# Fitting a nanobody to a single-stranded DNA-binding protein

The binder covers a surface made mostly of strands on its target, a single-stranded DNA-binding protein. Hydrophobic side chains lie there among threonines, charged residues and backbone groups available for hydrogen bonding.

Target sequence: MKYIVSRIERVKKEGKAKETGNPYSLDFTNITVLVPVSDTDQYGSKETTYQYGSADNFAKLDALRGKLPCEVEMDLGIEMDKYGNPKTVFTDVKLPQAIKA

Starting nanobody: QVQLQESGGGLVQPGGSLRLSCAASGFTYSIPEERWYRQAPGEEREFVAFILVSSGSTNYADSVKGRFTISRDNGKNTLYLQMNSLKPEDTAVYFCVATDLLKEQSWGQGTQVTVSS

A model of the two together, with the target as the first chain:
Amino acid sequence: MKYIVSRIERVKKEGKAKETGNPYSLDFTNITVLVPVSDTDQYGSKETTYQYGSADNFAKLDALRGKLPCEVEMDLGIEMDKYGNPKTVFTDVKLPQAIKA
Amino acid sequence: QVQLQESGGGLVQPGGSLRLSCAASGFTYSIPEERWYRQAPGEEREFVAFILVSSGSTNYADSVKGRFTISRDNGKNTLYLQMNSLKPEDTAVYFCVATDLLKEQSWGQGTQVTVSS
């Protein structure tokens, strides 16, 4: 499906929460897309964000630098969180074949 | 405005079967996620089944695996829950839930399922 991608973010962070001491680890790539809205009280676009694999996937999207917002073909899929609950993520990102001199 | 209408609930004996339906309308966006939840009297809502509309991938609560099947007819925009080998503990109000691309949820009104002798 085609989405208008507005932002790509790498998140890789580890540590312990200062207040609880519990360890935490964040390791993902976020893709934010524009969703058109038009109703009685608003028009324009809203943003929505889904993860796209680990932070390592950030580099796979480097062809998009300087080109956002742009249309990207990608799919939604399921990943399981650490509690065994399903969550929806972006998968199968197909970058445009824009090879220019 | 999103509208969800459940049907197919009723009274059934233990070991019996029911098929719940949820008709959906009024969506302005793709609906990637559909779920069934249930709530017994005096208890919290409990996850039952999940389907990712684009792929047909499914997930189930352990308490219903092998007995319940979530499915979808894309042509009718209708979600189903086939419930087999029903037990008294399956007695609850069953809700269908749709989650849109903005992660906003819409809930149906619920349909009562009663499993009793």

Residues are numbered sequentially along each chain, without an antibody numbering scheme. Every structure and binding effect described here is computed, not measured. Each variant is built on the best design so far, called the reference, and compared with it.

## L to I at position 52

The binder's L52, in CDR2, rests against the target's G77 and I78. Its replacement by I is predicted to preserve affinity, so the reference stays. I52 keeps both contacts and adds L76 and T88, but touching more residues brings no evident gain.

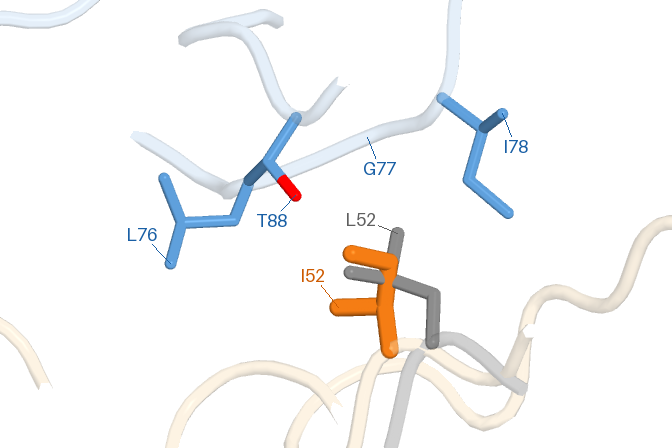
L to I at position 52 beside L76, G77, I78 and T88, with the old side chain gray, the new one orange and target residues blue. Here and below, any dashes link polar atoms that lie close in one sampled model; some don't hold up in repeat predictions, and the text doesn't count them.

## L to F at position 52, D to T at position 100

L52 lies on the target's G77 and I78, while D100, in CDR3, only grazes its Y50. Adding these replacements is expected to weaken binding, and neither is kept. F52 meets L76, G77 and T88 but leaves I78, and T100 remains marginal. The ring may fit poorly, though either edit could be responsible.

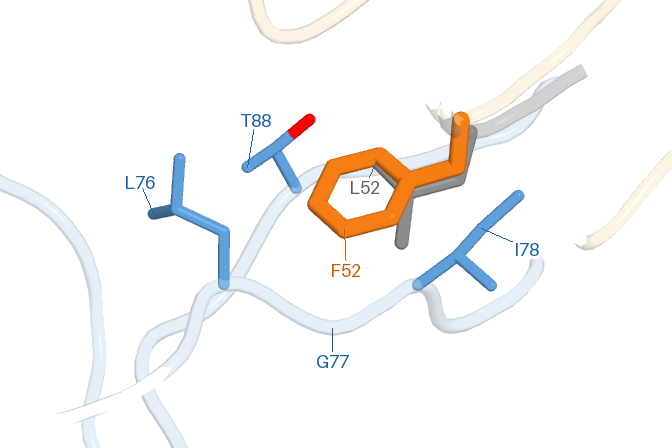
L to F at position 52, with the target's L76, G77, I78 and T88.

## S to K at position 30, F to Y at position 50

S30, in CDR1, brushes the target's M1, and F50, in CDR2, sits on its I78 and P86. The modelled interface is about as good as the reference's, which stands. K30 settles against M1, while Y50 of the binder keeps the ring contacts and hydrogen-bonds to T88. Burying a hydroxyl may cost what its bond earns.

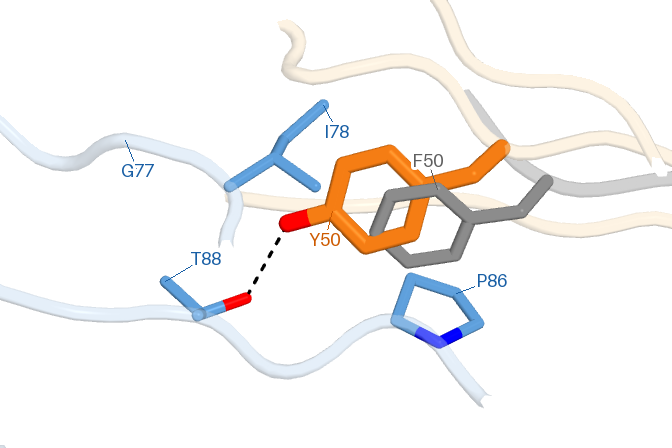
F to Y at position 50, with the target's G77, I78, P86 and T88.

## E to W at position 104

E104, in CDR3, makes only glancing contact with the target's K46. The variant is predicted to leave affinity unchanged and is set aside. W104 finds no stable partner, suggesting that this position contributes little.

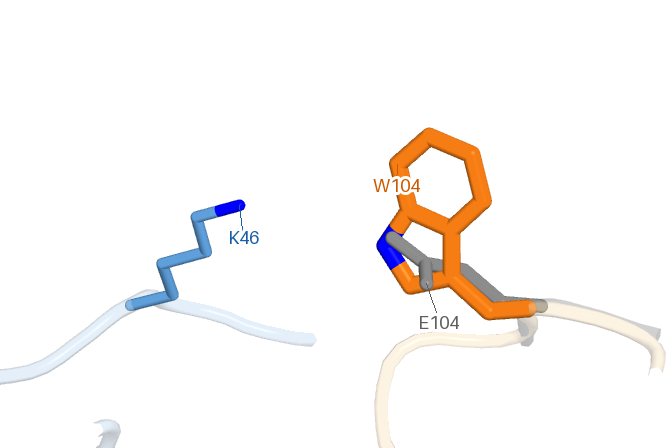
E to W at position 104, near the target's K46.

## L to T at position 52

This replacement puts a smaller, partly polar residue where leucine meets the target's G77 and I78. It should make no real difference to predicted binding, and leucine stays. T52 leans on L76 instead, perhaps using its methyl group to retain some hydrophobic contact.

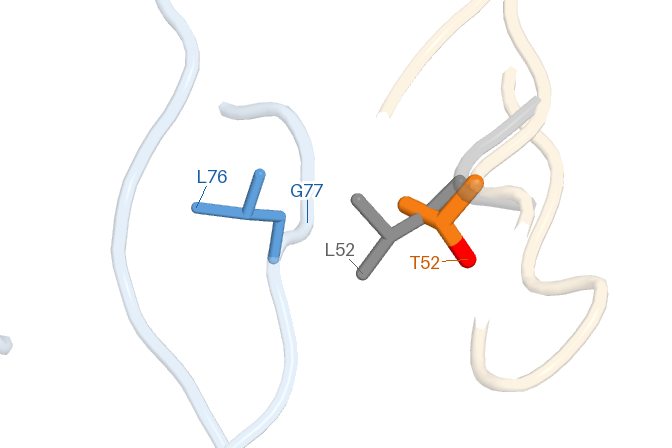
L to T at position 52 by the target's L76 and G77, with the old binder overlaid on the new pose.

## K to S at position 103

K103, in CDR3, lies against the target's Y50 and hydrogen-bonds to the backbone of T49. The computed interface with serine is worse than the reference's, so lysine is retained. S103 just brushes T48, and the neighbouring L101 loses its backbone bond to Y50. New hydrogen bonds elsewhere apparently cannot compensate for lysine's long reach.

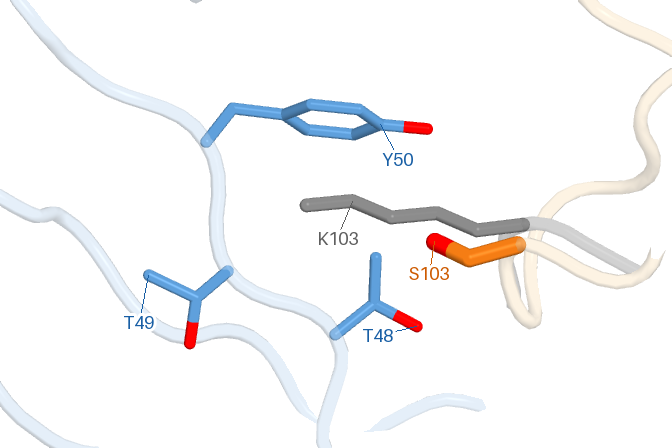
K to S at position 103, with the target's T48, T49 and Y50.

## Y to F at position 29, S to D at position 30

In CDR1, Y29 contacts the target's V37 and S30 skims its M1. The pair is predicted to enhance affinity and becomes the reference. F29 only grazes P36 in this model, and D30 hardly reaches M1. These contacts do not explain the gain, and neither replacement can be credited alone.

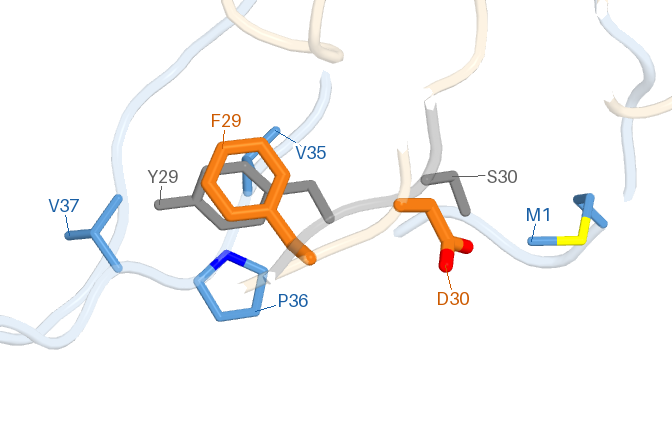
Y to F at position 29 and S to D at position 30, with the target's M1, V35, P36 and V37.

## L to I at position 101

L101, in CDR3, touches the target's V35, and its backbone hydrogen-bonds to T48 and Y50. Isoleucine is expected to tighten binding and is carried forward. I101 preserves these interactions and adds side-chain contact with Y50, while the binder's F29 now meets V35. Branching next to the backbone favors an extended conformation, which may suit a residue bonded along a target strand.

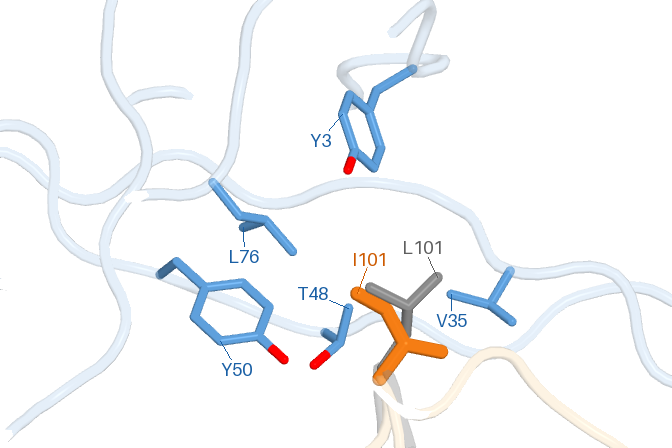
L to I at position 101, with the target's Y3, V35, T48, Y50 and L76.

## E to Q at position 33

E33, in CDR1, both presses against the target's T88 and hydrogen-bonds to it. The predicted interface with glutamine falls below the reference's, and the edit is dropped. Q33 keeps the bond, but it and the binder's L52 lose their packing against T88. A charged carboxylate may be a better partner for this threonine than a neutral amide.

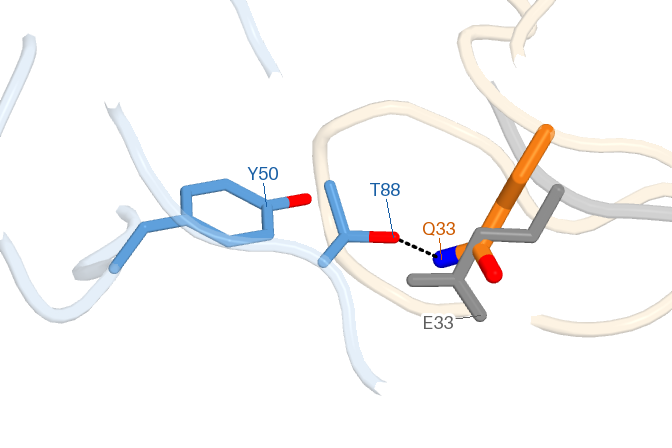
E to Q at position 33, with the target's Y50 and T88.

## F to S at position 29, L to I at position 52

In the reference, F29 now covers the target's V35 and V37, and L52 meets G77 and T88. This variant is predicted to lower affinity and is discarded. S29 has no lasting contact, while I52 lies along L76, G77 and I78. Because I52 alone was neutral in an earlier background, losing the ring over the valines is the likelier cause.

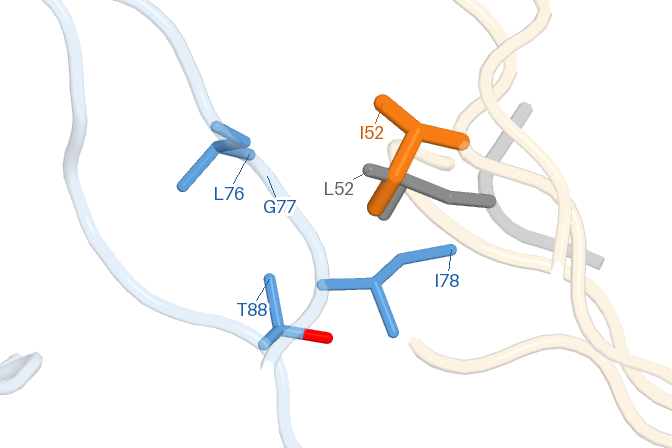
L to I at position 52, with the target's L76, G77, I78 and T88.

## D to L at position 30, L to F at position 102

D30 scarcely touches the target's M1, and L102, in CDR3, rests on V35 and K46. Together the replacements should leave modelled binding much the same, so the reference holds. L30 skims Y3 and L76, and F102 extends to V37, E47 and T48. Meanwhile the binder's F29 leaves V35 and its P32 leaves L76, so gains and losses may cancel.

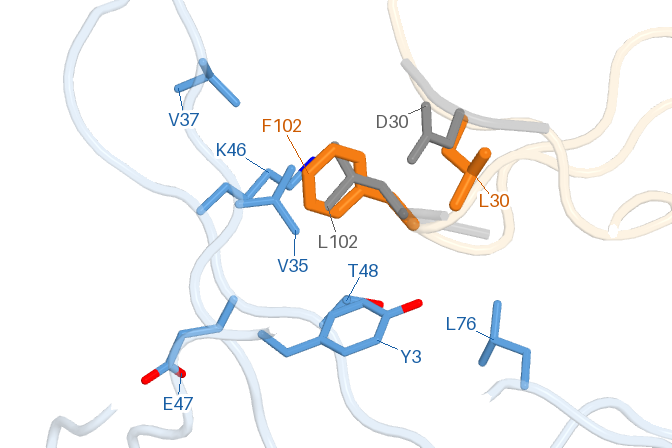
L to F at position 102 and D to L at position 30, with the target's Y3, V35, V37, K46, E47, T48 and L76.

## E to Y at position 33

Here an aromatic residue replaces the glutamate bonded to the target's T88. The computed interface is far worse than the reference's, and glutamate stays. Y33 touches T88 without a hydrogen bond, while the binder's L52 loses T88 and its N59 shifts from P86 to I78. The ring probably disturbs its neighbours as well as removing the acid.

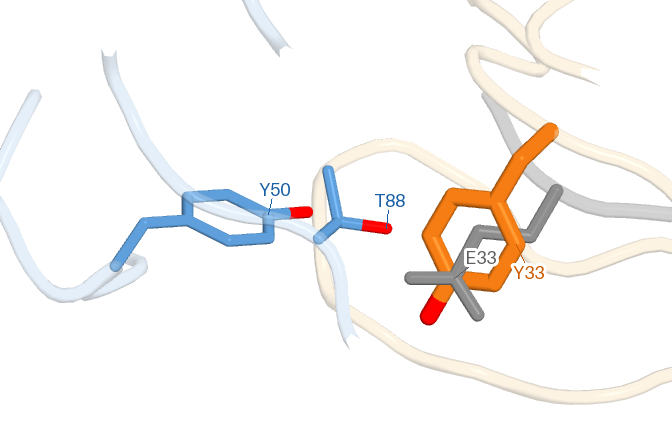
E to Y at position 33, with the target's Y50 and T88.

## P to V at position 32, E to D at position 33

P32, in CDR1, sits on the target's L76, and E33 bonds to T88. The variant is predicted to raise affinity and becomes the reference. V32 still meets L76, D33 keeps the hydrogen bond, and the binder's L102 gains T48. A shorter acid or the removal of proline's backbone constraint could help the loop settle, but the two effects cannot be separated.

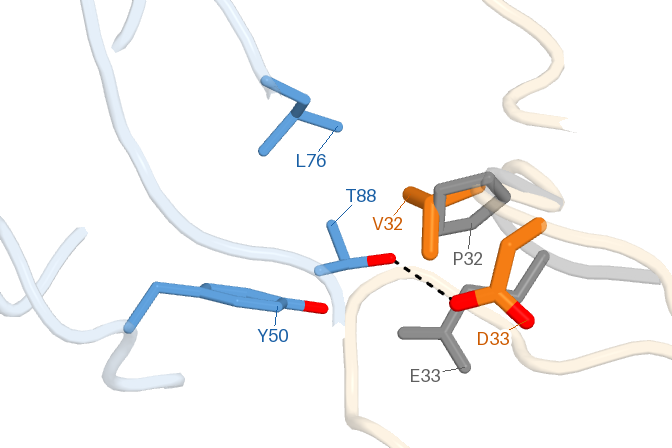
P to V at position 32 and E to D at position 33, with the target's Y50, L76 and T88.

## F to D at position 29, F to W at position 50

F29 lies over the target's V35 and V37, and F50 over I78 and P86. These replacements are expected to weaken binding greatly, and both phenylalanines remain. D29 makes no steady contact. W50 spreads to K87 and T88, but the binder's R35 loses a hydrogen bond to the P86 backbone. Uncovered valines and a crowding indole are both plausible causes.

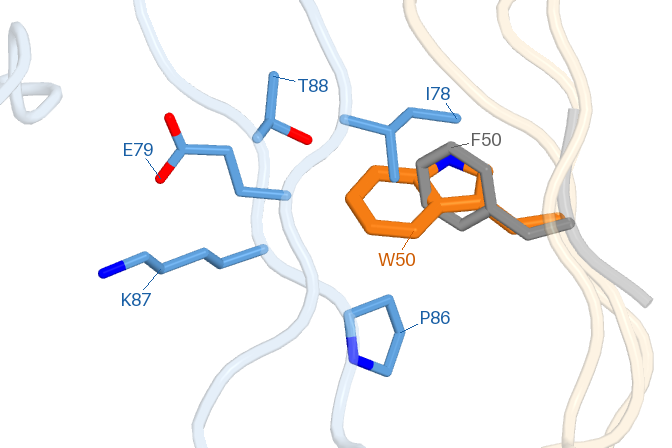
F to W at position 50, with the target's I78, E79, P86, K87 and T88.

## D to F at position 33, L to A at position 102

D33 hydrogen-bonds to the target's T88, and L102 contacts V35, K46 and T48. The modelled interface falls far below the reference's, so neither edit survives. F33 lies against I78, P86 and T88 without the bond, and A102 barely reaches leucine's partners. Both losses probably matter, and a new salt bridge from the binder's E104 to K46 does not offset them.

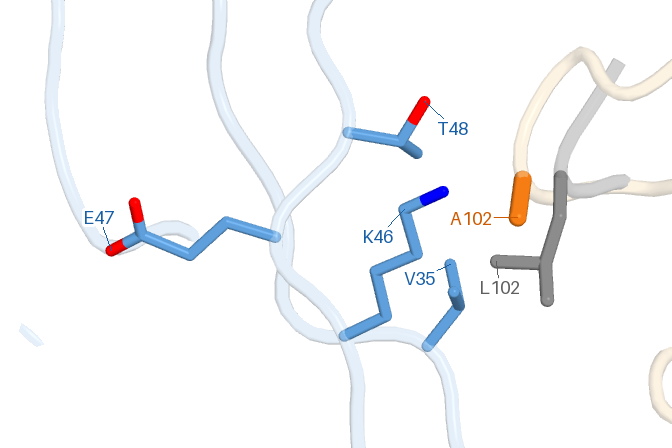
L to A at position 102, with the target's V35, K46, E47 and T48.

## L to S at position 52

By now L52 spans the target's L76, G77, I78 and T88. Serine is predicted to lower affinity sharply and is not adopted. S52 trades that packing for a hydrogen bond to the L76 backbone, and the binder's R35 and N59 both lose P86. Threonine was tolerated in the starting design, so serine may fall below a minimum of nonpolar bulk, although the background has also changed.

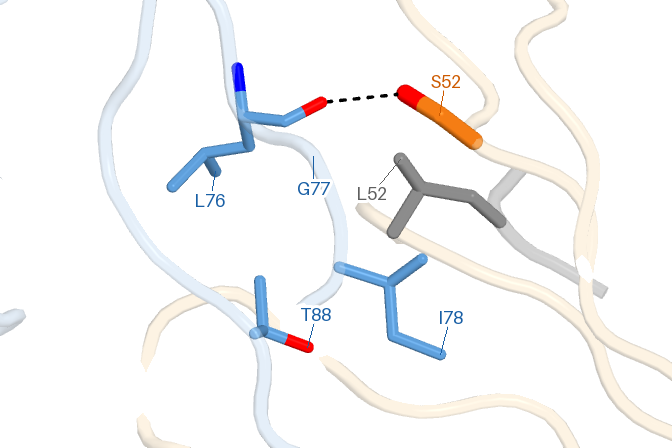
L to S at position 52, with the target's L76, G77, I78 and T88.

## F to W at position 50, S to R at position 57

F50 rests on the target's I78 and P86, while S57, also in CDR2, grazes I78. The pair should make predicted binding much weaker, and the reference is unchanged. W50 keeps both partners and R57 remains peripheral, but the binder's R35 and N59 lose P86 and its L52 loses T88. Both tryptophan variants break the R35 bond, which suggests crowding, though tryptophan is never tested alone.

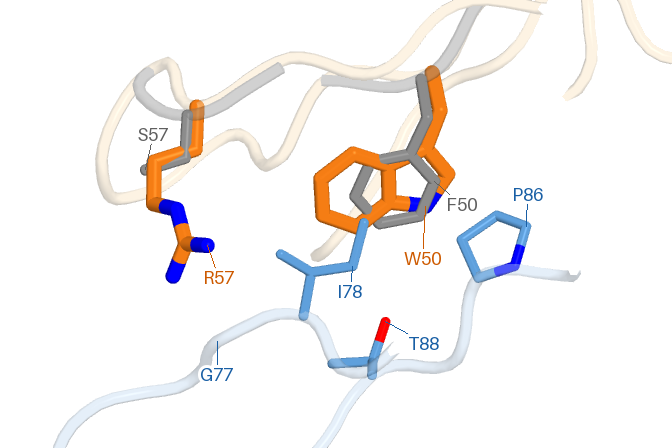
F to W at position 50 and S to R at position 57, with the target's G77, I78, P86 and T88.

## I to Y at position 101

I101 packs against the target's V35 and Y50, with backbone bonds to T48 and Y50. The computed interface with tyrosine is far poorer than the reference's, so isoleucine stays. Y101 keeps V35 and the T48 bond and reaches Y3 and L76, but it loses both interactions with Y50. The binder's V32 also leaves L76, so the ring seems too large for this space.

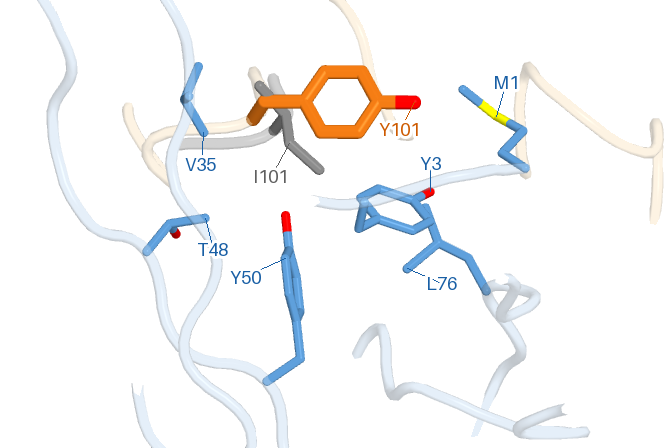
I to Y at position 101, with the target's M1, Y3, V35, T48, Y50 and L76.

## What the predictions favor

The best design carries F29, D30, V32, D33 and I101. It is predicted to bind far better than the starting nanobody, with a confidently modelled interface.

Final sequence: QVQLQESGGGLVQPGGSLRLSCAASGFTFDIVDERWYRQAPGEEREFVAFILVSSGSTNYADSVKGRFTISRDNGKNTLYLQMNSLKPEDTAVYFCVATDILKEQSWGQGTQVTVSS

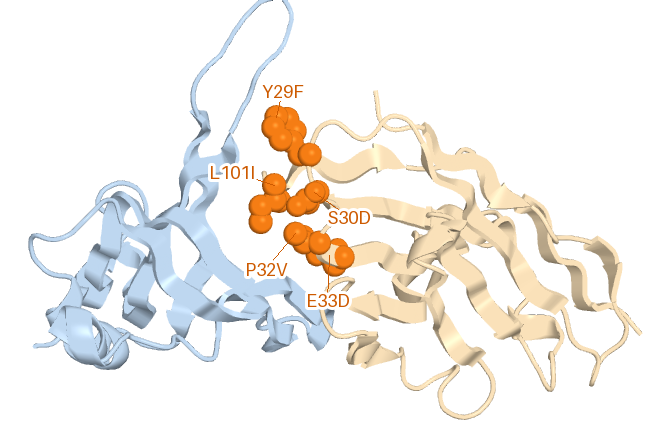
The final complex, with the target pale blue, the binder pale orange and side chains that differ from the start as orange spheres.

Along the target's T48 to Y50 strand, the predictions favor backbone hydrogen bonds from binder position 101, ideally with isoleucine, and a long lysine at 103. The target's V35 and V37 suit hydrophobic cover from phenylalanine at 29 and leucine, or possibly phenylalanine, at 102.

Across the target's L76 to I78, they favor valine at binder position 32 and a medium, at least partly nonpolar side chain at 52. The target's T88 suits an acid at 33. Its P86 is held by the binder's F50, N59 and framework F47, with R35 bonding to its backbone.

Binder positions 30 and 104 appear permissive. The predictions argue against aromatic rings at 33 and 101 and serine at 52 or 103. On evidence from paired edits only, they also disfavor tryptophan at 50, small polar residues at 29 and alanine at 102.